# Changes to an antibody Fv against Fumarase D

The target was Fumarase D from Pantoea: MSTNHDDKLANILMGEAIMALLEQGSPVYAEQVKAKLLAMAASERSAIRKQACLRAIDELPGADPRNAAPESDSTVH

The starting Fv, numbered sequentially along each chain, was: VH: QVQLVQSGAEVKKPGASVKVSCKASGHGVLKYLLHWVRQAPGQGLEWMGYILMKYNYIKYNEKFKGKATMTSDTSASTAYMELSSLRSDDTAVYYCAREGPDSNAFGYWGQGTTVTVSS VL: DIVMTQSPSTLSASVGDRVTITCKASQSIDKDLAWYQQKPGKAPKLLISDASTLQSGVPSRFSGSGSGTEFTLTISSLQPDDFATYFCQQAYPDLSTFGQGTKLEIK

Structure prediction before any mutation:
């Protein structure tokens, strides 16, 4: 059981996603952050970091398929 | 514990379509990338793309865009791949595969589904 | 796209031999390299991940090495069960690619 360590890494990756969006000049709404975390998870070389990205997505408030941003090349929700 | 069970062999005519299923069981099955790989007779392995079933997040190998359509039924823990406008060179064994416990390598494989397109 | 090139395409060997199969990537993939064994009519079986990490249940006579662009799979003392086709894979999730395969045959 490493839930506290997992939560800390998930928070770090949430921050990385937000910073990447800001650097791109992109919107930083929950839907965009979720889409960014999904893209990060899909391309992540570390299995531990990949799972942390997915946990970070689960922490996002109100992230529902009907709120998904339409701007990804991939299906998001 | 992780197990991938695929649908049975299919024989199709050129121009038809086919839908292959892959039922996943075991821990965390919806949260791991589920990949599709094909192998034509006597040939190597070709990566077709993946689906992350929990989020319906899909990535296709560009070569197979327009040919393959990946979907899933999360309530049944089942992924599907539909192949359209079948040609004889679509004859192959189609595998689903999931990442291993410690890496992005494919640690778990379905038994394969043979699709034969006879002209 | 990263091209994975295996050599040799076919390798003939006898039980007890030490064999080496080589995989070359067209650009650096760090250690994101996997090796699979496939027998006729069967799905591939993962042997090695991350260039050198032996998977559970795989005999210790199998080993992998390399990083960057050149990788090797070594079988230290060939057994009858080892005659099969071997594939390397660039295991990067977005654009995974396989080598063309190396068929290991009985001499």
């Amino acid at each position: 059981m490493s839930t506290n360590h997992d939560d800390k890494l998930a928070n770090i990756l949430m921050g990385e996603a937000i910073m990447a969006l800001l650097e791109q000049g992109s919107p930083v709404y929950a839907e965009q952050v979720k889409a960014k975390l999904l893209a990060m998870a899909a391309s992540e070389r570390s299995a531990i970091r990949k799972q942390a990205c997915l946990r970070a997505i689960d922490e996002l408030p109100g992230a529902d398929p009907r709120n998904a941003a339409p701007e990804s090349d991939s299906t998001v929700h | 514990q992780v197990q991938l069970v695929q649908s049975g062999a299919e024989v199709k005519k050129p121009g038809a379509s086919v839908k292959v299923s892959c039922k996943a069981s075991g821990h965390g099955v919806l949260k791991y990338l589920l990949h599709w790989v094909r192998q034509a007779p006597g040939q190597g392995l070709e990566w077709m793309g993946y689906i992350l079933m929990k989020y319906n997040y899909i990535k296709y190998n560009e070569k197979f865009k327009g040919k393959a359509t990946m979907t899933s039924d999360t309530s049944a823990s089942t992924a599907y791949m539909e192949l359209s406008s079948l040609r004889s060179d679509d004859t192959a064994v189609y595998y689903c595969a999931r990442e291993g416990p410690d890496s992005n390598a494919f640690g778990y494989w379905g038994q394969g589904t043979t699709v034969t397109v006879s002209s | 796209d990263i091209v994975m090139t295996q050599s040799p395409s076919t390798l003939s060997a006898s039980v007890g031999d030490r064999v080496t199969i080589t995989c070359k990537a067209s650009q650096s993939i760090d250690k994101d390299l996997a090796w699979y064994q496939q027998k006729p009519g069967k799905a591939p079986k993962l042997l090695i991940s991350d260039a050198s990490t032996l998977q559970s249940g795989v005999p210790s006579r199998f080993s992998g090495s390399g990083s960057g662009t050149e990788f090797t799979l070594t079988i230290s003392s060939l057994q009858p069960d080892d005659f099969a086709t071997y594939f390397c894979q660039q295991a990067y999730p977005d654009l995974s690619t396989f080598g063309q395969g190396t068929k290991l045959e009985i001499k």

Nothing was measured in a laboratory: every structure was predicted, and each effect was judged from the computed interface.

## VH N104W and VL D94F

The variant carrying VH N104W and VL D94F scored below the starting design, which remained the template. VH N104 had hydrogen-bonded to target K50 and to the backbone of target E44 and R45, while VL D94 had rested against target S43. Tryptophan cannot reproduce the hydrogen bonding of a small amide, a plausible cost. However, the variant could not be placed reliably, and neither change was tested alone.

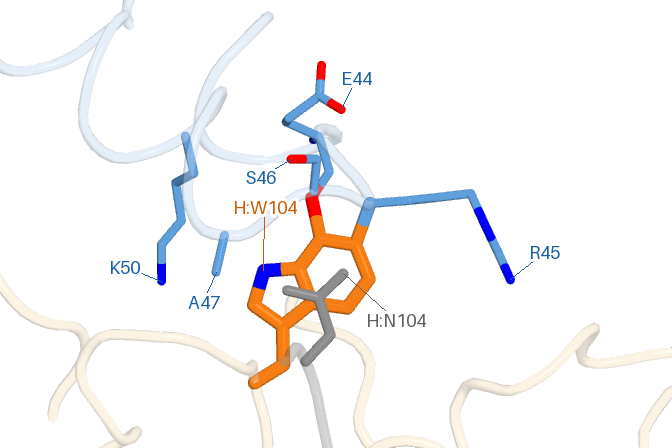
VH N104W is shown with target E44, R45, S46, A47 and K50, with the old side chain gray, the new one orange and the target residues blue. Here and below, any dashes link polar atoms that lie close in one sampled model; the text follows the consensus of the predictions, so the two can differ.

## VH N56S and VL D32S

Together, VH N56S and VL D32S were predicted to be harmless, but brought no gain and were not kept. VH N56 had no consistent partner, whereas VL D32 had lain against target R45 and formed a salt bridge with it. Serine has no charge, so that bridge may have been dispensable, although the variant's binding geometry was uncertain.

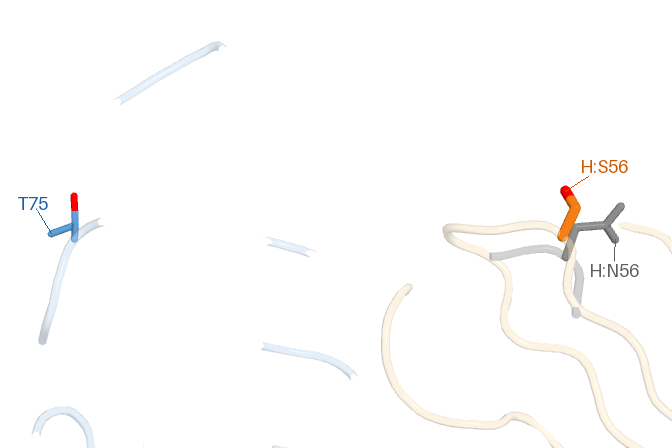
VH N56S is shown with target T75.

## VH V29S and VH N56G

Computed binding held about level with VH V29S and VH N56G, and the template stayed the same. Neither original residue had engaged the target steadily, which may explain the tolerance. The prediction was too uncertain to assign contacts to their replacements.

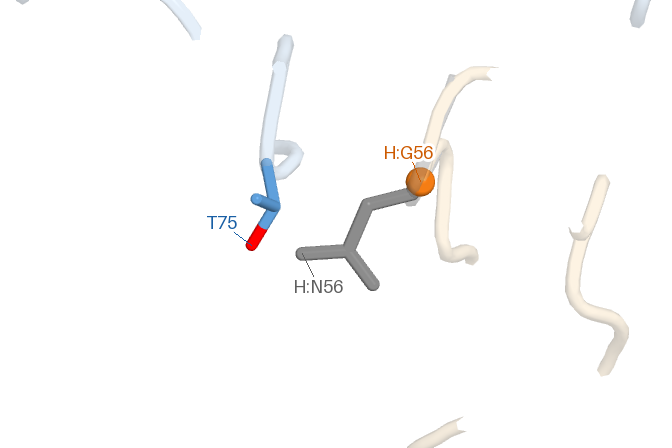
VH N56G appears with target T75, with the variant overlaid on the earlier design's pose.

## VH Y55M and VL I29F

The calculation disfavored VH Y55M with VL I29F, and both were dropped. In CDR-H2, VH Y55 had nestled against target L38, L54 and I57, with hydrogen bonds to target D58 and the L54 backbone. VL I29 had only grazed target R45. Methionine is hydrophobic but offers neither ring nor hydroxyl, which could account for the decline, though no dependable pose emerged and the VL change may have contributed.

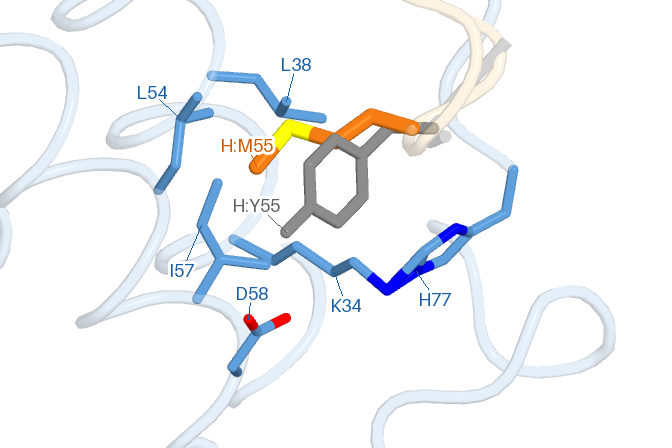
VH Y55M, overlaid on the earlier design's pose, is drawn with target K34, L38, L54, I57, D58 and H77.

## VH Y55K and VH N56Y

With VH Y55K and VH N56Y, computed binding went down, so the template stood. Lysine put a charge where tyrosine had covered a hydrophobic patch, and the added tyrosine occupied a position that had lacked stable contacts. The new arrangement was unclear, but a ring one position along apparently could not stand in for VH Y55.

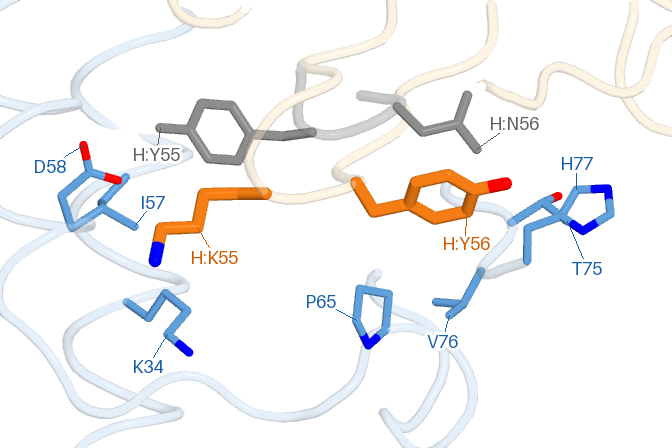
VH Y55K and VH N56Y are shown with target K34, I57, D58, P65, T75, V76 and H77.

## VH S103T and VL P93V

Combining VH S103T with VL P93V was predicted to be harmful, and the pair was set aside. VH S103 had just brushed target A47, while VL P93 had sat against target A42 and S43. Proline restricts the backbone and may have held CDR-L3 in shape, but the variant gave no trustworthy structure against which to check this.

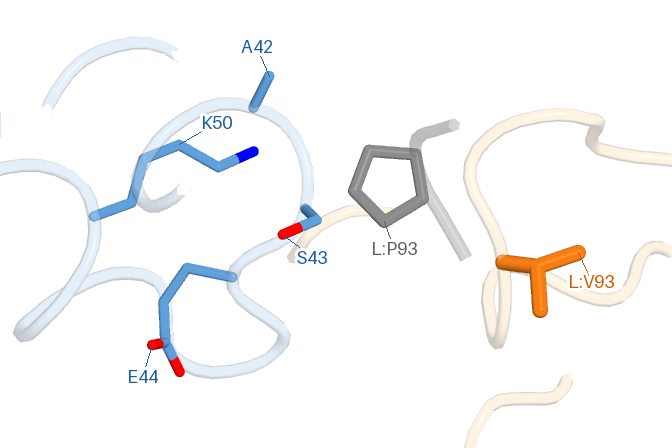
VL P93V, superposed on the earlier design's pose, appears with target A42, S43, E44 and K50.

## VH K54A

The single change VH K54A was favored by the calculation, and this variant became the template. The CDR-H2 lysine had formed a salt bridge with target D58, whereas alanine made only a glancing contact with target R66. Elsewhere, VL Y92 lost its packing against target R45. These contacts do not explain the gain, but the result shows that a modelled salt bridge is not always worth keeping.

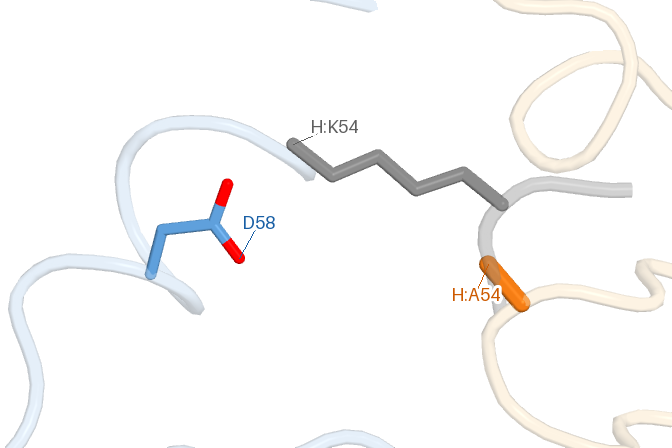
VH K54A is drawn with target D58.

## VH Y50F and VH P101D

Computed binding went up with VH Y50F and VH P101D, and both were carried forward. In the template, VH Y50 had scarcely reached target A42, but phenylalanine settled against it. VH position 101 skimmed target A47 before and after, and VL Y92 regained its packing on target R45. A ring without a hydroxyl may better suit alanine's methyl group, although the effects of the two changes were not separated.

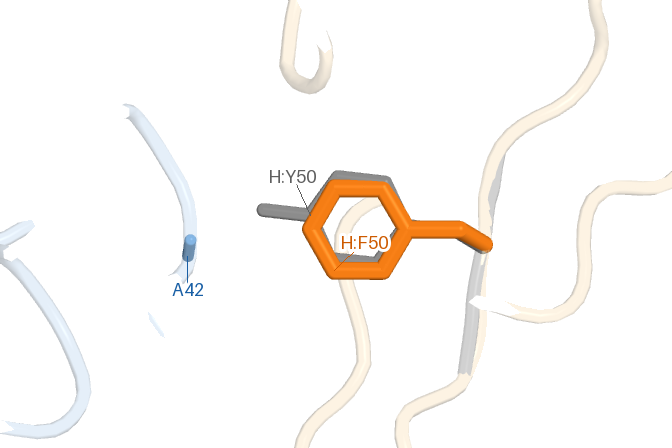
VH Y50F is shown with target A42, with the old binder overlaid on the new pose.

## VH N56S and VH Y57W

A variant with VH N56S and VH Y57W scored far below the template and was discarded. VH position 56 still had no regular partner, and tryptophan covered target L38 and A42 as tyrosine had. Elsewhere, VH F50 lost its packing on target A42, and VL P93 its packing on target S43. VH N104 gained contact with target A47 but gave up its hydrogen bond to the target E44 backbone. Since VH N56S had been tolerated in another pairing, disruption by the bulkier ring seemed the likelier cause.

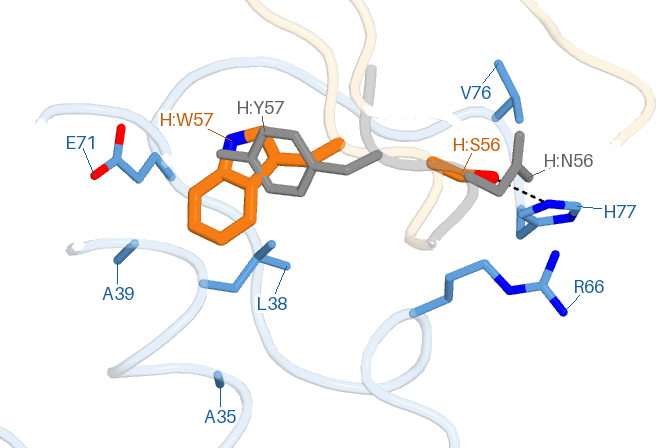
VH Y57W and VH N56S appear with target A35, L38, A39, R66, E71, V76 and H77.

## VH Y57L

VH Y57L scored about level with the template and was not adopted. Leucine preserved the packing against target L38 and A42, suggesting that a moderately sized hydrophobic side chain was enough here, even without a ring or hydroxyl.

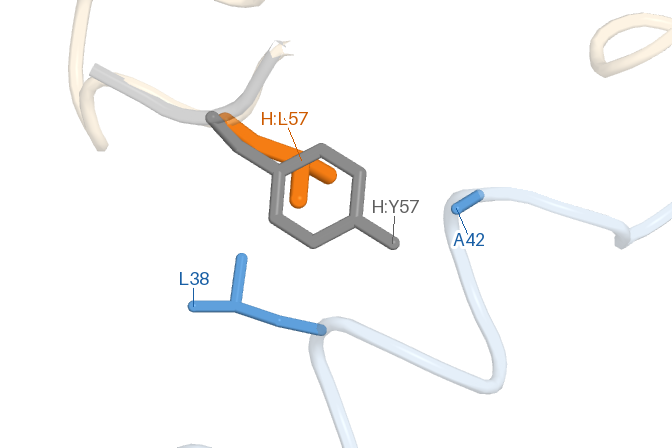
VH Y57L is drawn with target L38 and A42, with the old binder superposed on the new pose.

## VH Y55F and VH D101E

The pairing of VH Y55F and VH D101E was disfavored by the calculation and left behind. Phenylalanine still lay against target L38, L54 and I57, but the hydrogen bond to target D58 was gone. Either acidic residue at VH position 101 touched target A47 only lightly. The missing hydroxyl was thus the more evident explanation, though it was not isolated.

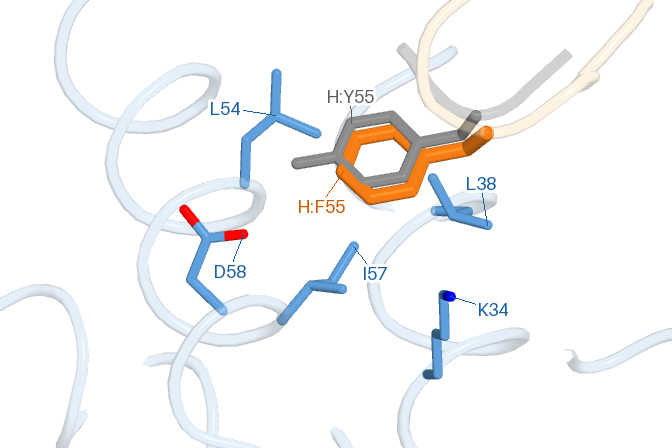
VH Y55F is shown with target K34, L38, L54, I57 and D58.

## VH F50E

VH F50E sent computed binding sharply down, so the template kept its phenylalanine. The ring had rested on target A42, while glutamate found no lasting contact, and VL D94 also lost its packing against target S43. A carboxylate was probably a poor match for this small nonpolar spot.

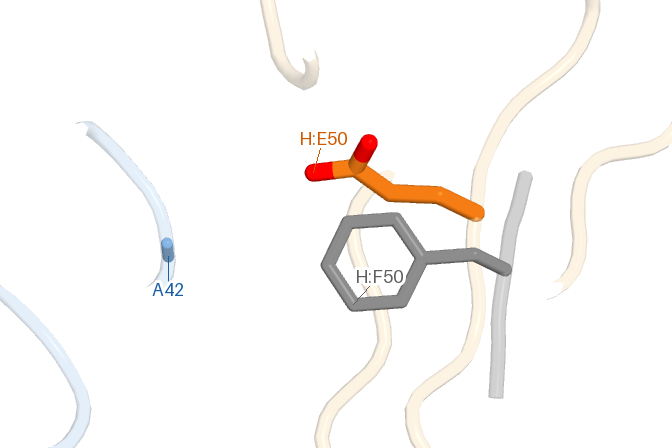
VH F50E appears with target A42.

## VH Y57R

On its own, VH Y57R was predicted to be very harmful and was not retained. Arginine kept the contacts with target L38 and A42 and even added a salt bridge to target D73, so the contacts alone do not account for the fall. One possibility is that placing a charge beside a hydrophobic patch cost more than the bridge returned.

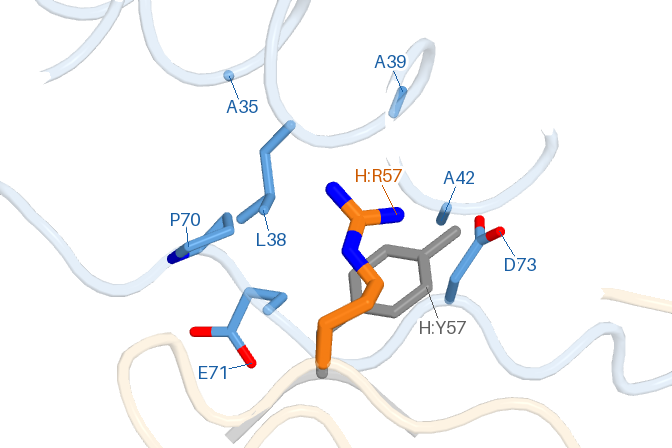
VH Y57R is shown with target A35, L38, A39, A42, P70, E71 and D73, with the old binder overlaid on the new pose.

## VH L33F and VH D102M

The variant with VH L33F and VH D102M scored above the template and replaced it. In CDR-H1, leucine had only brushed target A42 and K50, while phenylalanine pressed against both and against target A41. In CDR-H3, aspartate's faint contact with target A47 gave way to methionine lying on target I48. VL D30 also gained packing on target R45, and VL Y92 met target S43 and hydrogen-bonded to its backbone. Fuller nonpolar contact plausibly helped, but the credit belonged to the pair.

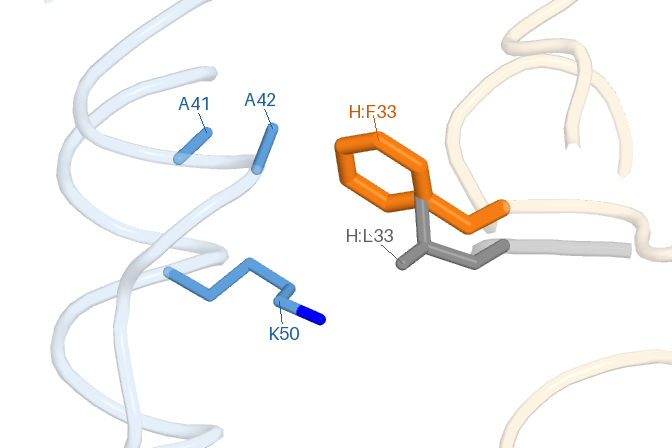
VH L33F is drawn with target A41, A42 and K50.

## VH Y57F and VH M102N

VH Y57F with VH M102N left computed binding essentially unchanged, and neither entered the template. Phenylalanine maintained the contacts with target L38 and A42, as leucine had. Asparagine lost methionine's hold on target I48 and merely grazed target A47. Unless the two changes offset each other, the I48 contact probably mattered little.

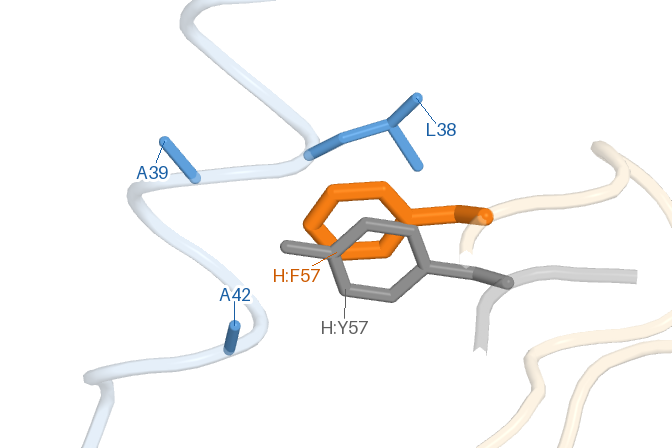
VH Y57F appears with target L38, A39 and A42.

## VH F50I and VL Y92W

Introducing VH F50I and VL Y92W gave a variant that scored below the template, which was therefore kept. Isoleucine hardly reached target A42, where phenylalanine had packed. Tryptophan stayed on target R45 but lost tyrosine's packing and backbone hydrogen bond with target S43.

The pose also moved, bringing VH Y57 against target A39 and VL P93 against target S43 and E44. Meanwhile, the VH K31 backbone lost its hydrogen bond to target Q51, VH L52 came off target L54, and VH M102 came off target I48. Either change could have caused this rearrangement.

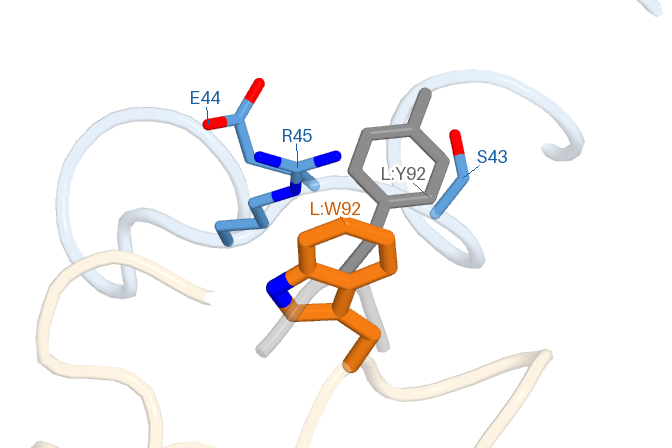
VL Y92W is shown with target S43, E44 and R45.

## The resulting design

The best design overall carried VH L33F, Y50F, K54A, P101D and D102M, with VL unchanged: VH: QVQLVQSGAEVKKPGASVKVSCKASGHGVLKYFLHWVRQAPGQGLEWMGFILMAYNYIKYNEKFKGKATMTSDTSASTAYMELSSLRSDDTAVYYCAREGDMSNAFGYWGQGTTVTVSS VL: DIVMTQSPSTLSASVGDRVTITCKASQSIDKDLAWYQQKPGKAPKLLISDASTLQSGVPSRFSGSGSGTEFTLTISSLQPDDFATYFCQQAYPDLSTFGQGTKLEIK

It scored far above the starting design, and its interface was predicted with moderate confidence.

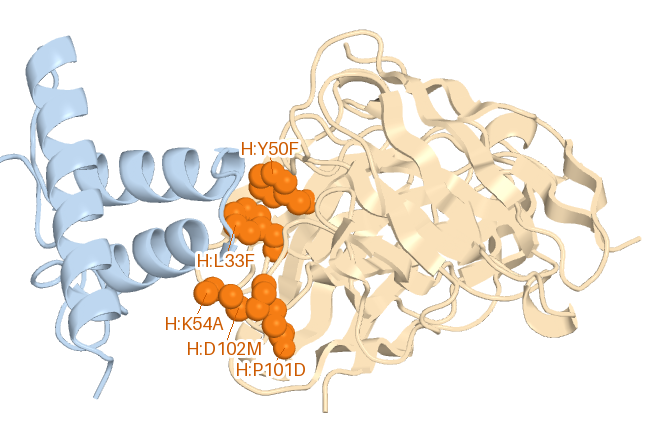
The whole final complex is shown with the target pale blue, the binder pale orange and the side chains that differ from the start as orange spheres.

## What this target wants from a binder

The predictions favored hydrophobic cover for the target's helices: VH F33 on target A41, A42 and K50, VH F50 on target A42, and VH L52 on target L54. Tyrosine was preferred at VH position 55, where it combined packing on target L38 and I57 with a hydrogen bond to target D58. VH position 57 accepted tyrosine, phenylalanine or leucine, and VH position 102 appeared to accept asparagine as well as methionine.

The favored design also supplied polar partners. VH N104 hydrogen-bonded to target K50 and the backbone of target E44 and R45, and VL Y92 to the backbone of target S43. Salt bridges joined VH E99 to target K50, VH K31 to target D58, and VL D30 and D32 to target R45, though VL D32 seemed replaceable.

The clearest things to avoid in the predictions were glutamate at VH position 50 and arginine at VH position 57, and alanine was preferred to lysine at VH position 54. Paired changes argued more tentatively against replacing VH Y55 or VL P93, against isoleucine at VH position 50, and against tryptophan at VH positions 57 and 104 or VL position 92.